Editing an antibody Fv against an ACT domain protein

The starting design is an antibody Fv modelled against an ACT domain-containing protein from Hyphomicrobiales. All structures here are computed, and every effect on binding is a prediction drawn from them, not a measurement.

Target sequence: MTNLAQPFVLTLTCDDRAGIVAAVTSQLHVLDTNIVESNQYWDRATNCFFMRIAFTPSGETSADRIERGLAPVLGQFEMQGRLIDCRKVTS

Starting design: VH: EVQLQQSGPELVKPGASVKISCKASGYSSEINYINWMKQSPEKSLEWIGEIRMYKGTTTDNQKFKAKATLTVDKSSSTAYMQLKSLTSEDSAVYYCARSDFRYWGQGTSVTVSS VL: DIVLTQSPASLAVSLGQRATISCRASESLDDYYYNYLQWYQQKPGQPPKVLIYAASNLQSGVPARFSGSGSGTDFSLNIHPVEEDDIAMYFCQQHDIYSVTFGGGTKLEIK

Structure prediction before any mutation:
């Protein structure tokens, strides 16, 4: 039996990245989360921005609440996003 | 370009049900919501609820929970709202909007007449 | 739930003058980073059109004579100079992680 602190993992893609990192990380702060890992990549040839963020909630927060809190920011930047709740994958 | 196309106007009798569609194009994401709003004549807007296009999960305004049922067909990128047990109080224009509210459908007029 | 109170309910302004519309929130919006206080224009028979997002940012394609300001509980939409095309209803709106609420609306007319 293992007791693993499992993060949420958010992956994002879009055509622009100006202000994206600040907006996303600020919204994660509002949702009371702690960022564990953040990786960004900009493909200059295609002008595609990629971001992967692993984070843990400070309290009881569902994937649905996090997604609802992120959706307006993702819409503002025309991002495609996916959230994975790694807490459920380990059971 | 992002577009939200709603179904046409409805004229219905009291007690009936109506189902309004909202087809989204030009934007797709697993984290994407469609919001539904009611606007009665000469009134401000009221939020009915939201539905997640990918999962079909909803967040409802408690005021409308017994009146409105939100569903989605992911394959056609179409959200639906069913209004049941219609009364004259339900006569309004209904709008769908994207999760950031920067893009709205054209509105669907529902008229309940005896 | 956050209640938004708009004032005035109706406003008549001469062409070329300034119109100011107020929106007051029942609790501070400063506690909601990226709490989207937005301003809309709505003409008869049309859906609302966003003018201002995040309290003060001008939406693309909206004339610069529209501006938004404010923080905390008090927000304003300014239109200067007022043009005939500005005859419409104006709404404020907020959405937090729990709900979406709208102001009661302000009718702008030319006197």
């Amino acid at each position: 039996m293992t007791n693993l602190a499992q993060p949420f993992v958010l992956t994002l893609t879009c055509d622009d990245r100006a202000g994206i990192v600040a907006a996303v990380t600020s919204q994660l702060h509002v949702l009371d989360t702690n960022i564990v890992e953040s990786n960004q990549y900009w493909d200059r040839a295609t002008n595609c921005f990629f971001m992967r963020i692993a984070f843990t909630p400070s309290g009881e927060t569902s994937a649905d609440r996090i997604e609802r809190g992120l959706a307006p920011v993702l819409g503002q930047f025309e991002m495609q996003g996916r959230l994975i709740d790694c807490r459920k994958v380990t059971s | 370009e992002v577009q939200l196309q709603q179904s046409g106007p409805e004229l219905v009798k009291p007690g009936a049900s109506v189902k309004i569609s909202c087809k989204a194009s030009g934007y797709s994401s697993e984290i994407n919501y469609i919001n539904w709003m009611k606007q009665s004549p000469e009134k401000s807007l009221e939020w009915i609820g939201e539905i997640r296009m990918y999962k079909g999960t909803t967040t409802d305004n408690q005021k409308f929970k017994a009146k409105a049922t939100l569903t989605v067909d992911k394959s056609s990128s179409t959200a639906y709202m069913q209004l049941k047990s219609l009364t004259s109080e339900d006569s309004a224009v209904y709008y769908c909007a994207r999760s950031d509210f920067r893009y709205w459908g054209q509105g669907t007029s529902v008229t309940v007449s005896s | 739930d956050i209640v938004l109170t708009q004032s005035p309910a109706s406003l008549a302004v001469s062409l070329g003058q300034r119109a100011t519309i107020s929106c007051r929130a029942s609790e501070s919006l400063d506690d909601y980073y990226y709490n989207y206080l937005q301003w809309y224009q709505q003409k008869p028979g049309q859906p609302p059109k966003v003018l201002i997002y995040a309290a003060s940012n001008l939406q693309s394609g909206v004339p610069a004579r529209f501006s938004g300001s404010g923080s905390g509980t008090d927000f304003s939409l300014n239109i200067h100079p007022v043009e005939e095309d500005d005859i419409a209803m104006y709404f404020c709106q907020q959405h937090d992680i729990y709900s979406v609420t709208f102001g009661g609306g302000t009718k702008l007319e030319i006197k």

Heavy-chain residues carry the prefix H:, light-chain residues L:, and target residues none. Numbering runs sequentially along each chain, not by an antibody convention.

The Fv straddles the target helix running from about Asp64 to Phe77. H:Ile31 and H:Tyr33 lie against it, CDR-H2 forms salt bridges with Asp64, Glu67 and Arg68, and CDR-H3 and CDR-L3 close around Pro72. On one side, CDR-H1 hydrogen-bonds to the strand backbone at Gly81. On the other, L:Tyr33 and L:Tyr34 reach a second helix, from Ala23 to Val30. Each variant is built on the best design so far, the incumbent, and compared with it.

1. The binder bearing L:Tyr34→Phe is predicted to perform like the incumbent. The tyrosine rests against Ala23 and Gln27, whereas phenylalanine, the same ring without a hydroxyl, only grazes Ser26, Gln27 and Val30. The hydroxyl appears to contribute little. The starting design stays.

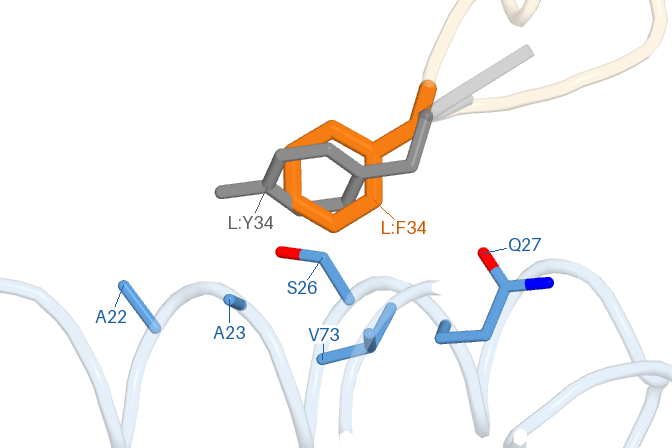
L:Tyr34→Phe near Ala23, Ser26 and Gln27, with the old side chain gray, the new one orange and target residues blue. In every panel, a dashed line is a polar contact in that particular model; some don't hold up in repeat predictions, and the text doesn't count them.

2. For the variant combining H:Glu30→Gln and L:Ile97→Gln, predicted binding is weaker than the incumbent's. In the incumbent, H:Glu30 forms a salt bridge with Arg82, and the backbone of L:Ile97 hydrogen-bonds to Arg68. One edit removes a charge and the other makes a hydrophobic side chain polar, but the variant has no reliable pose to show which matters. Both are dropped.

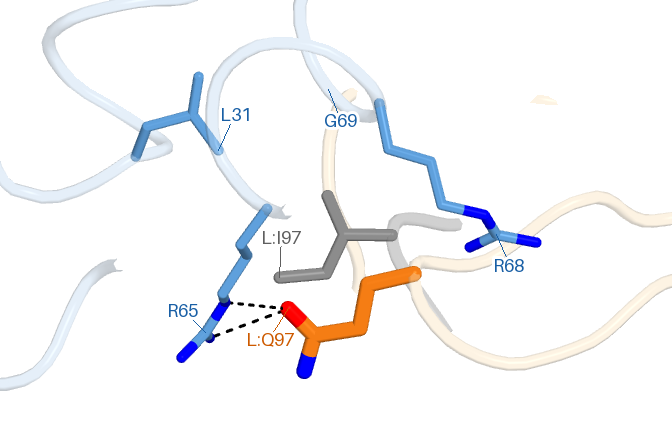
L:Ile97→Gln beside Leu31, Arg65, Arg68 and Gly69.

3. With H:Ser28→Thr, predicted affinity stays level. Either side chain only brushes Gln80, so threonine's extra methyl group seems to find nothing useful to do. Serine is retained.

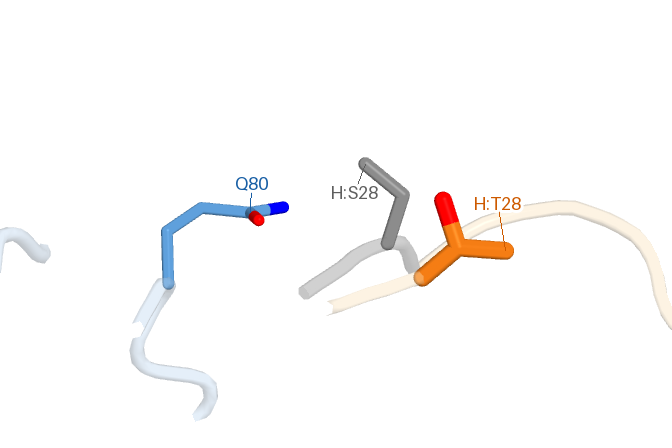
H:Ser28→Thr beside Gln80.

4. The binder bearing H:Tyr33→Phe is predicted to outperform the incumbent. The ring still lies against Glu67, Arg68 and Ala71, although the hydrogen bond to the Arg68 backbone goes. Elsewhere, H:Thr57 gains a hydrogen bond to Asp64 and H:Arg98 loses its bond to Gly75. A hydroxyl must shed water to enter an interface, and this one may not repay that cost. The edit is carried forward.

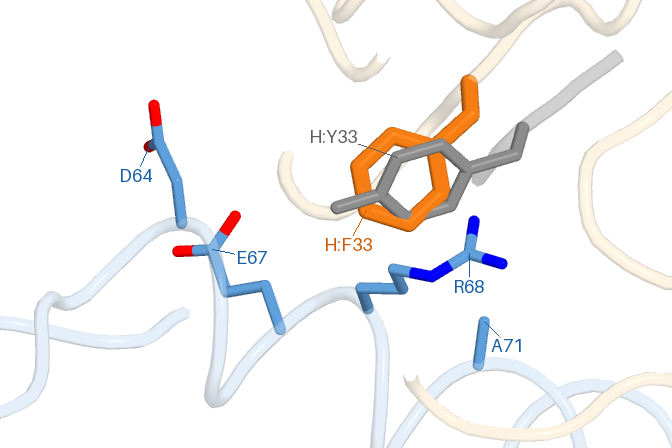
H:Tyr33→Phe among Asp64, Glu67, Arg68 and Ala71.

5. When L:Tyr34→Phe is paired with L:Tyr36→Pro, computed binding is stronger than the incumbent's. L:Tyr36 lay against Pro72 and hydrogen-bonded to Gln76, while the proline makes no lasting contact. Position 34 moves from Val30 into a largely hydrophobic patch formed by Ala23, Val73, Gln76 and Phe77. Since L:Tyr34→Phe alone was neutral on the starting design, proline may make room or reshape the loop for the ring, though it is not tested alone. Both edits are kept.

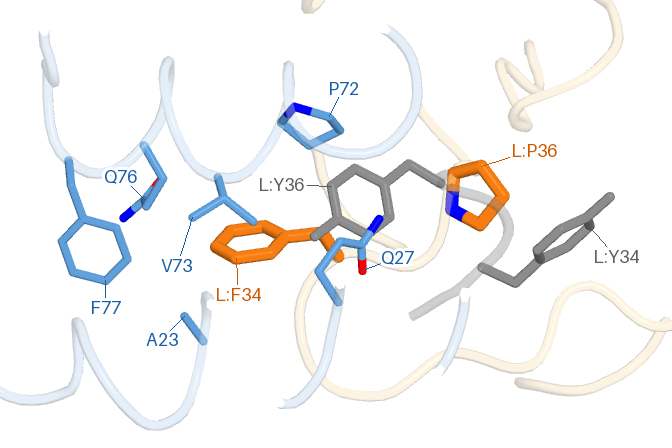
L:Tyr34→Phe and L:Tyr36→Pro near Ala23, Pro72, Val73, Gln76 and Phe77, with the old binder overlaid on the new pose.

6. For H:Asp100→Glu with L:Tyr53→Phe, predicted affinity falls sharply. The longer acid shifts from Gly75 to Ala71 and Pro72, while framework position 53 keeps touching Gln76. Hydrogen bonds from H:Tyr27 to Met79 and from L:Ile97 to Arg68 disappear. A carboxylate pushed toward nonpolar residues could be costly, but the two edits are not separated. Neither is kept.

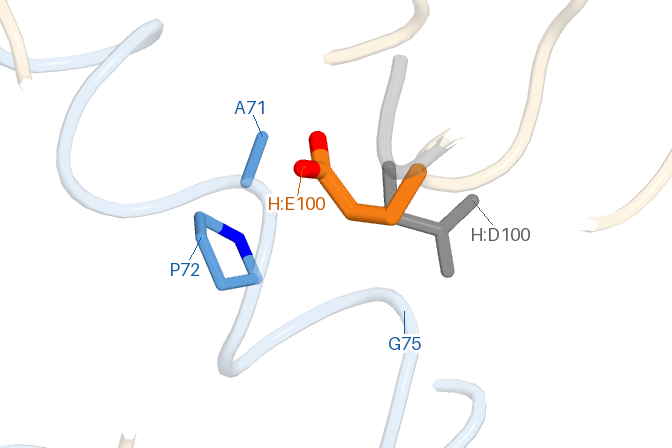
H:Asp100→Glu near Ala71, Pro72 and Gly75.

7. The binder bearing H:Arg52→Asn, H:Thr59→Ser, L:Ile97→Val and L:Tyr98→Asp is expected to outperform the incumbent. L:Asp98 turns a simple contact with Arg65 into a salt bridge. L:Val97 keeps Leu31 and Arg65 and fits against Arg68 and Gly69, though its backbone bond to Arg68 goes. H:Ser59 newly reaches Arg68, while H:Asn52 gives up the arginine's salt bridges to Asp64 and Glu67. A better match to the helix's arginines may outweigh those losses, but no single edit can be credited. All four are carried forward.

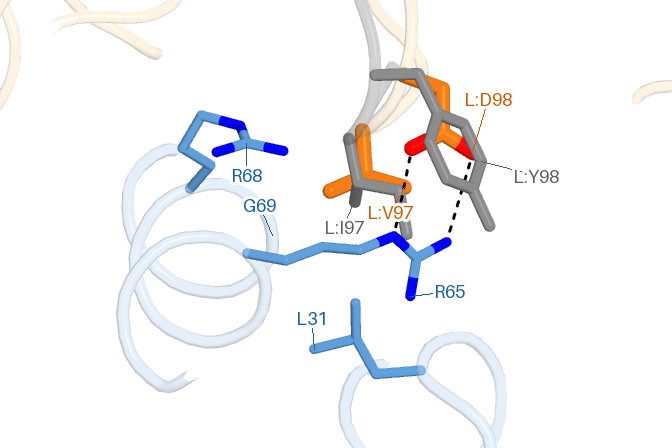
L:Ile97→Val and L:Tyr98→Asp beside Leu31, Arg65, Arg68 and Gly69.

8. For the variant combining H:Ser29→Gly, L:Tyr32→Asp, L:Phe34→Gly and L:Asp98→Asn, modelled binding is weaker than the incumbent's. Every edited position loses its hold: H:Ser29 its hydrogen bond to Gly81, L:Tyr32 its contact with Val30, L:Phe34 its hydrophobic patch and L:Asp98 its salt bridge to Arg65. Any of these could contribute, and the set is discarded.

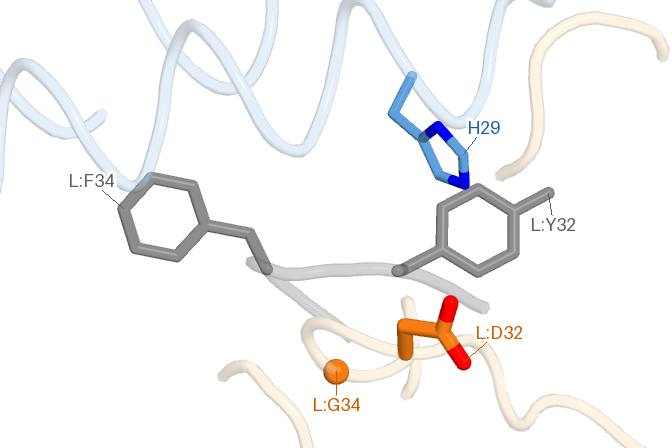
L:Phe34→Gly and L:Tyr32→Asp with the target's His29, the old binder overlaid on the new pose.

9. With L:Tyr33→Gly, predicted affinity falls. The tyrosine covers Ala22, Ala23 and Ser26, which glycine cannot reach. Neighboring L:Phe34 also loses Ala23 and Val73, and new contacts from L:Asp31 to Val30 and L:Tyr32 to His29 apparently do not compensate. The ring may both cover the target and steady a loop that glycine makes more flexible. Tyrosine stays.

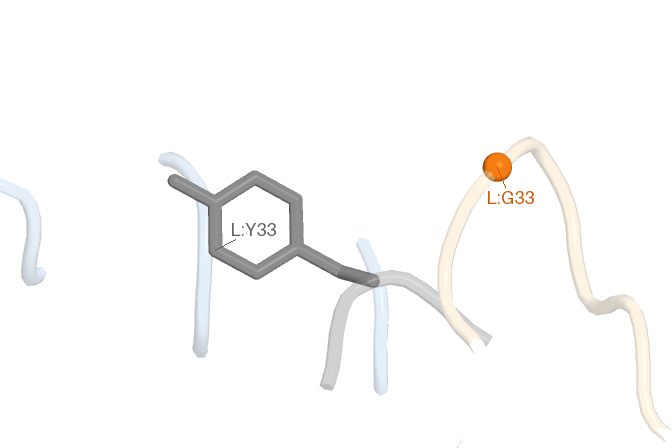
L:Tyr33→Gly, with the old binder overlaid on the new pose and no target residue near enough to draw.

10. The binder bearing H:Ile31→Lys, H:Phe33→Asn, L:Tyr32→Val and L:His95→Met is predicted to underperform the incumbent by a wide margin. No dependable pose emerges. In the incumbent, H:Ile31 sits among Glu67, Ala71, Leu74, Gly81 and Arg82 with H:Phe33 alongside, while L:Tyr32 touches Val30 and L:His95 skims Pro72. Making two central hydrophobic residues charged or polar is a plausible cause, though not an isolated one. All four edits are dropped.

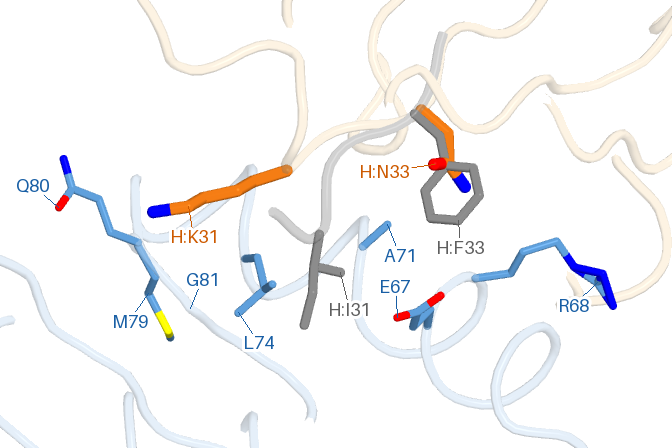
H:Ile31→Lys and H:Phe33→Asn near Glu67, Arg68, Ala71, Leu74 and Gly81.

11. For the variant combining H:Ser28→Tyr, H:Glu30→Asp, H:Ile31→Trp and H:Asp100→Met, predicted binding is far weaker than the incumbent's. Tryptophan reaches deeper, to Leu10, Leu70 and Leu83, and methionine adds Ala71 to its contact with Pro72. However, H:Asp30 loses Gly81 and Arg82, and the hydrogen bonds from positions 27 to 29 to the target's Met79–Gly81 stretch vanish. The bulky ring may pry CDR-H1 off the strand, although the other edits could share the blame. None is kept.

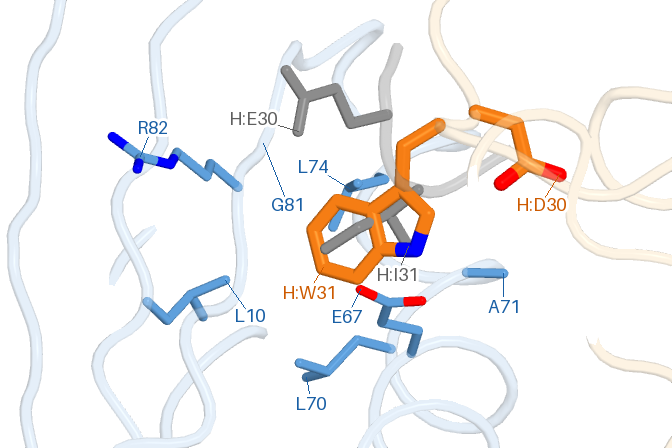
H:Ile31→Trp and H:Glu30→Asp near Leu10, Leu70, Leu74, Gly81 and Arg82.

12. With L:His95→Arg, predicted affinity rises. Histidine only skims Pro72, whereas arginine lies against it, and H:Thr57 regains its hydrogen bond to Asp64. The arginine makes no salt bridge with the target, so the benefit may come from its long side chain filling space beside the proline. This variant becomes the incumbent.

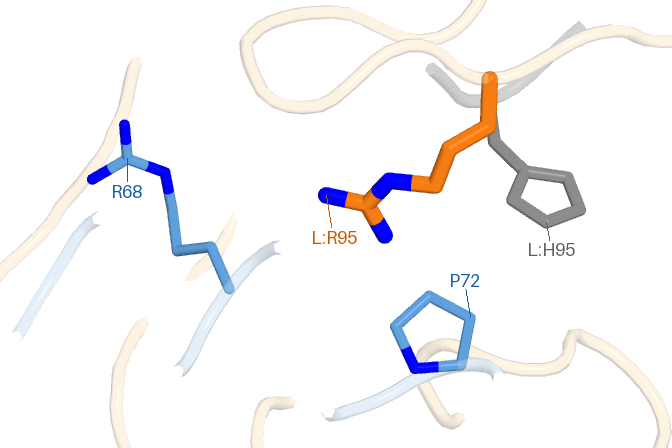
L:His95→Arg beside Arg68 and Pro72.

13. The binder bearing H:Ser28→Thr is predicted to perform like this incumbent. Serine now hydrogen-bonds to Gln80, and threonine does the same. Either small hydroxyl side chain seems adequate, and serine stays.

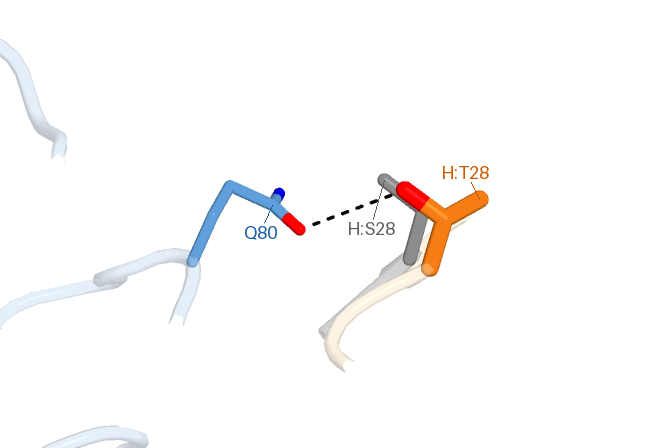
H:Ser28→Thr next to Gln80.

14. For the variant combining H:Phe33→Glu and L:Arg95→Ile, computed binding is far weaker than the incumbent's. The edits remove the ring lying on Glu67, Arg68 and Ala71 and the long side chain against Pro72, and the model finds no trustworthy pose. A new acid near Glu67 could also be repelled, but the effects cannot be separated. Both edits are dropped.

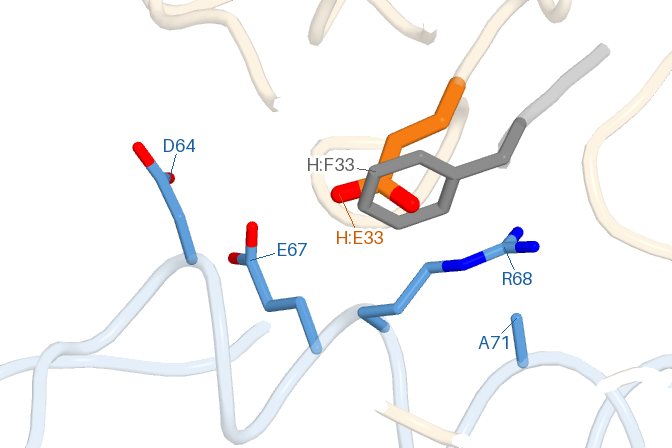
H:Phe33→Glu among Asp64, Glu67, Arg68 and Ala71.

15. With L:Tyr53→Ile, predicted affinity stays level. Isoleucine touches Gln76 just as tyrosine does, so this framework position appears to need neither ring nor hydroxyl. That tolerance points toward H:Asp100→Glu as the costly edit in variant 6, without proving it. Tyrosine is retained.

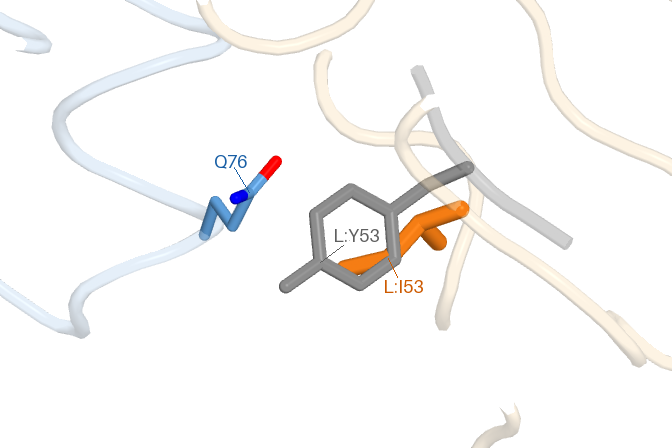
L:Tyr53→Ile beside Gln76.

16. The binder bearing H:Phe33→Thr is predicted to underperform the incumbent. Threonine only grazes Ala71, where the ring spans Glu67, Arg68 and Ala71. Gains elsewhere, including a salt bridge from H:Lys55 to Asp64, do not make up the difference. This single edit suggests that the position needs a broad nonpolar surface, and phenylalanine stays.

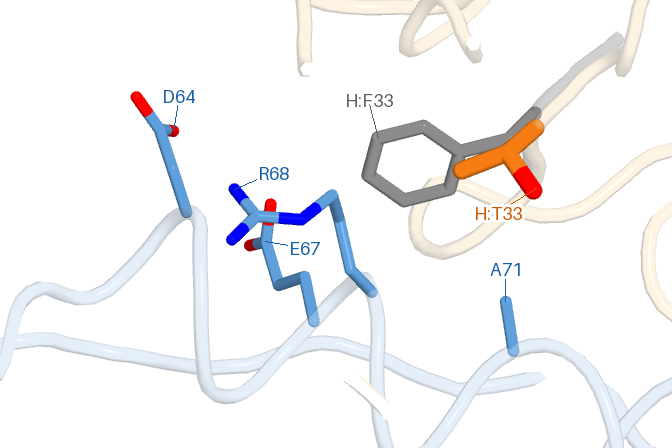
H:Phe33→Thr among Asp64, Glu67, Arg68 and Ala71.

17. For H:Glu30→Gln alone, predicted binding is on par with the incumbent's. The salt bridge goes, but glutamine still lies along Arg82 and keeps the backbone-to-backbone hydrogen bond with Gly81. The charge therefore seems dispensable, which makes L:Ile97→Gln the likelier cause of the decline in variant 2, albeit on a different background. Glutamate is retained.

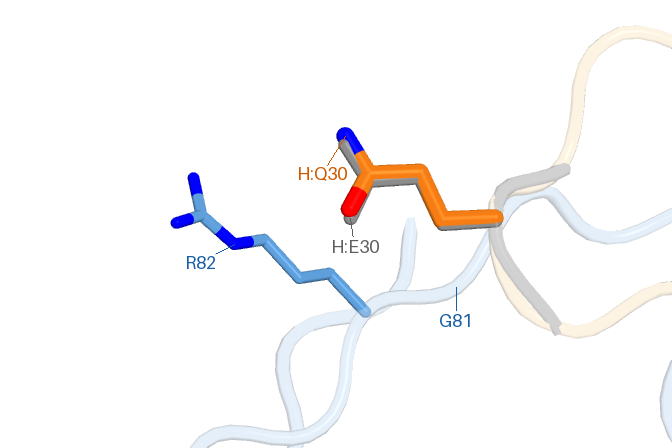
H:Glu30→Gln beside Gly81 and Arg82.

18. With L:Tyr33→Phe, predicted affinity stays level. Tyrosine now hydrogen-bonds to His29 and rests on His29 and Val30, while phenylalanine settles against Gln27 and Gly69 instead. Set beside the glycine in variant 9, this suggests that having a ring matters more than its hydroxyl or exact partners. The incumbent stands.

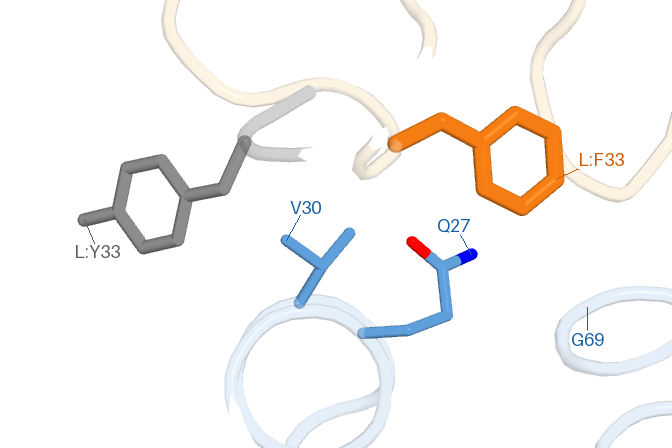
L:Tyr33→Phe near Gln27, Val30 and Gly69, with the old binder overlaid on the new pose.

The best design is variant 12, which has a confidently modelled interface and is predicted to bind far better than the start. It carries H:Tyr33→Phe, H:Arg52→Asn, H:Thr59→Ser, L:Tyr34→Phe, L:Tyr36→Pro, L:His95→Arg, L:Ile97→Val and L:Tyr98→Asp.

Final design: VH: EVQLQQSGPELVKPGASVKISCKASGYSSEINFINWMKQSPEKSLEWIGEINMYKGTTSDNQKFKAKATLTVDKSSSTAYMQLKSLTSEDSAVYYCARSDFRYWGQGTSVTVSS VL: DIVLTQSPASLAVSLGQRATISCRASESLDDYYFNPLQWYQQKPGQPPKVLIYAASNLQSGVPARFSGSGSGTDFSLNIHPVEEDDIAMYFCQQRDVDSVTFGGGTKLEIK

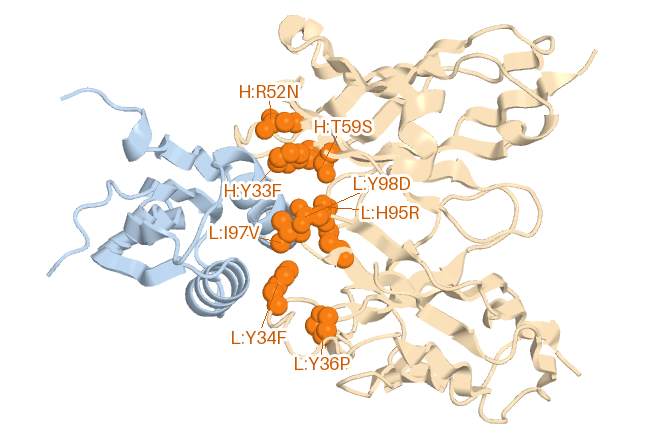
The whole final complex, with the target pale blue, the binder pale orange and side chains that differ from the start as orange spheres.

Against this target, the predictions favor well-fitted nonpolar contact along the central helix. Single edits give the clearest support to phenylalanine at H:33, across Glu67, Arg68 and Ala71, to arginine at L:95, against Pro72, and to an aromatic ring at L:33. Combined edits support L:Phe34 in the patch by Val73 and Phe77, accompanied by L:Pro36, as well as a small hydrophobic residue at L:97 and an acid at L:98 facing Arg65 and Arg68. The favored designs all keep H:Ile31 near Leu74, a short aspartate at H:100 and the CDR-H1 hydrogen bonds to Gly81.

The predictions leave room for serine or threonine at H:28, glutamate or glutamine at H:30, and tyrosine or isoleucine at L:53. They disfavor a small polar residue at H:33 and glycine at L:33. With less certainty, because the edits came in groups, they also argue against charge or extra bulk at H:31, an acid at H:33, longer side chains at H:100, glycine at L:34 and glutamine at L:97.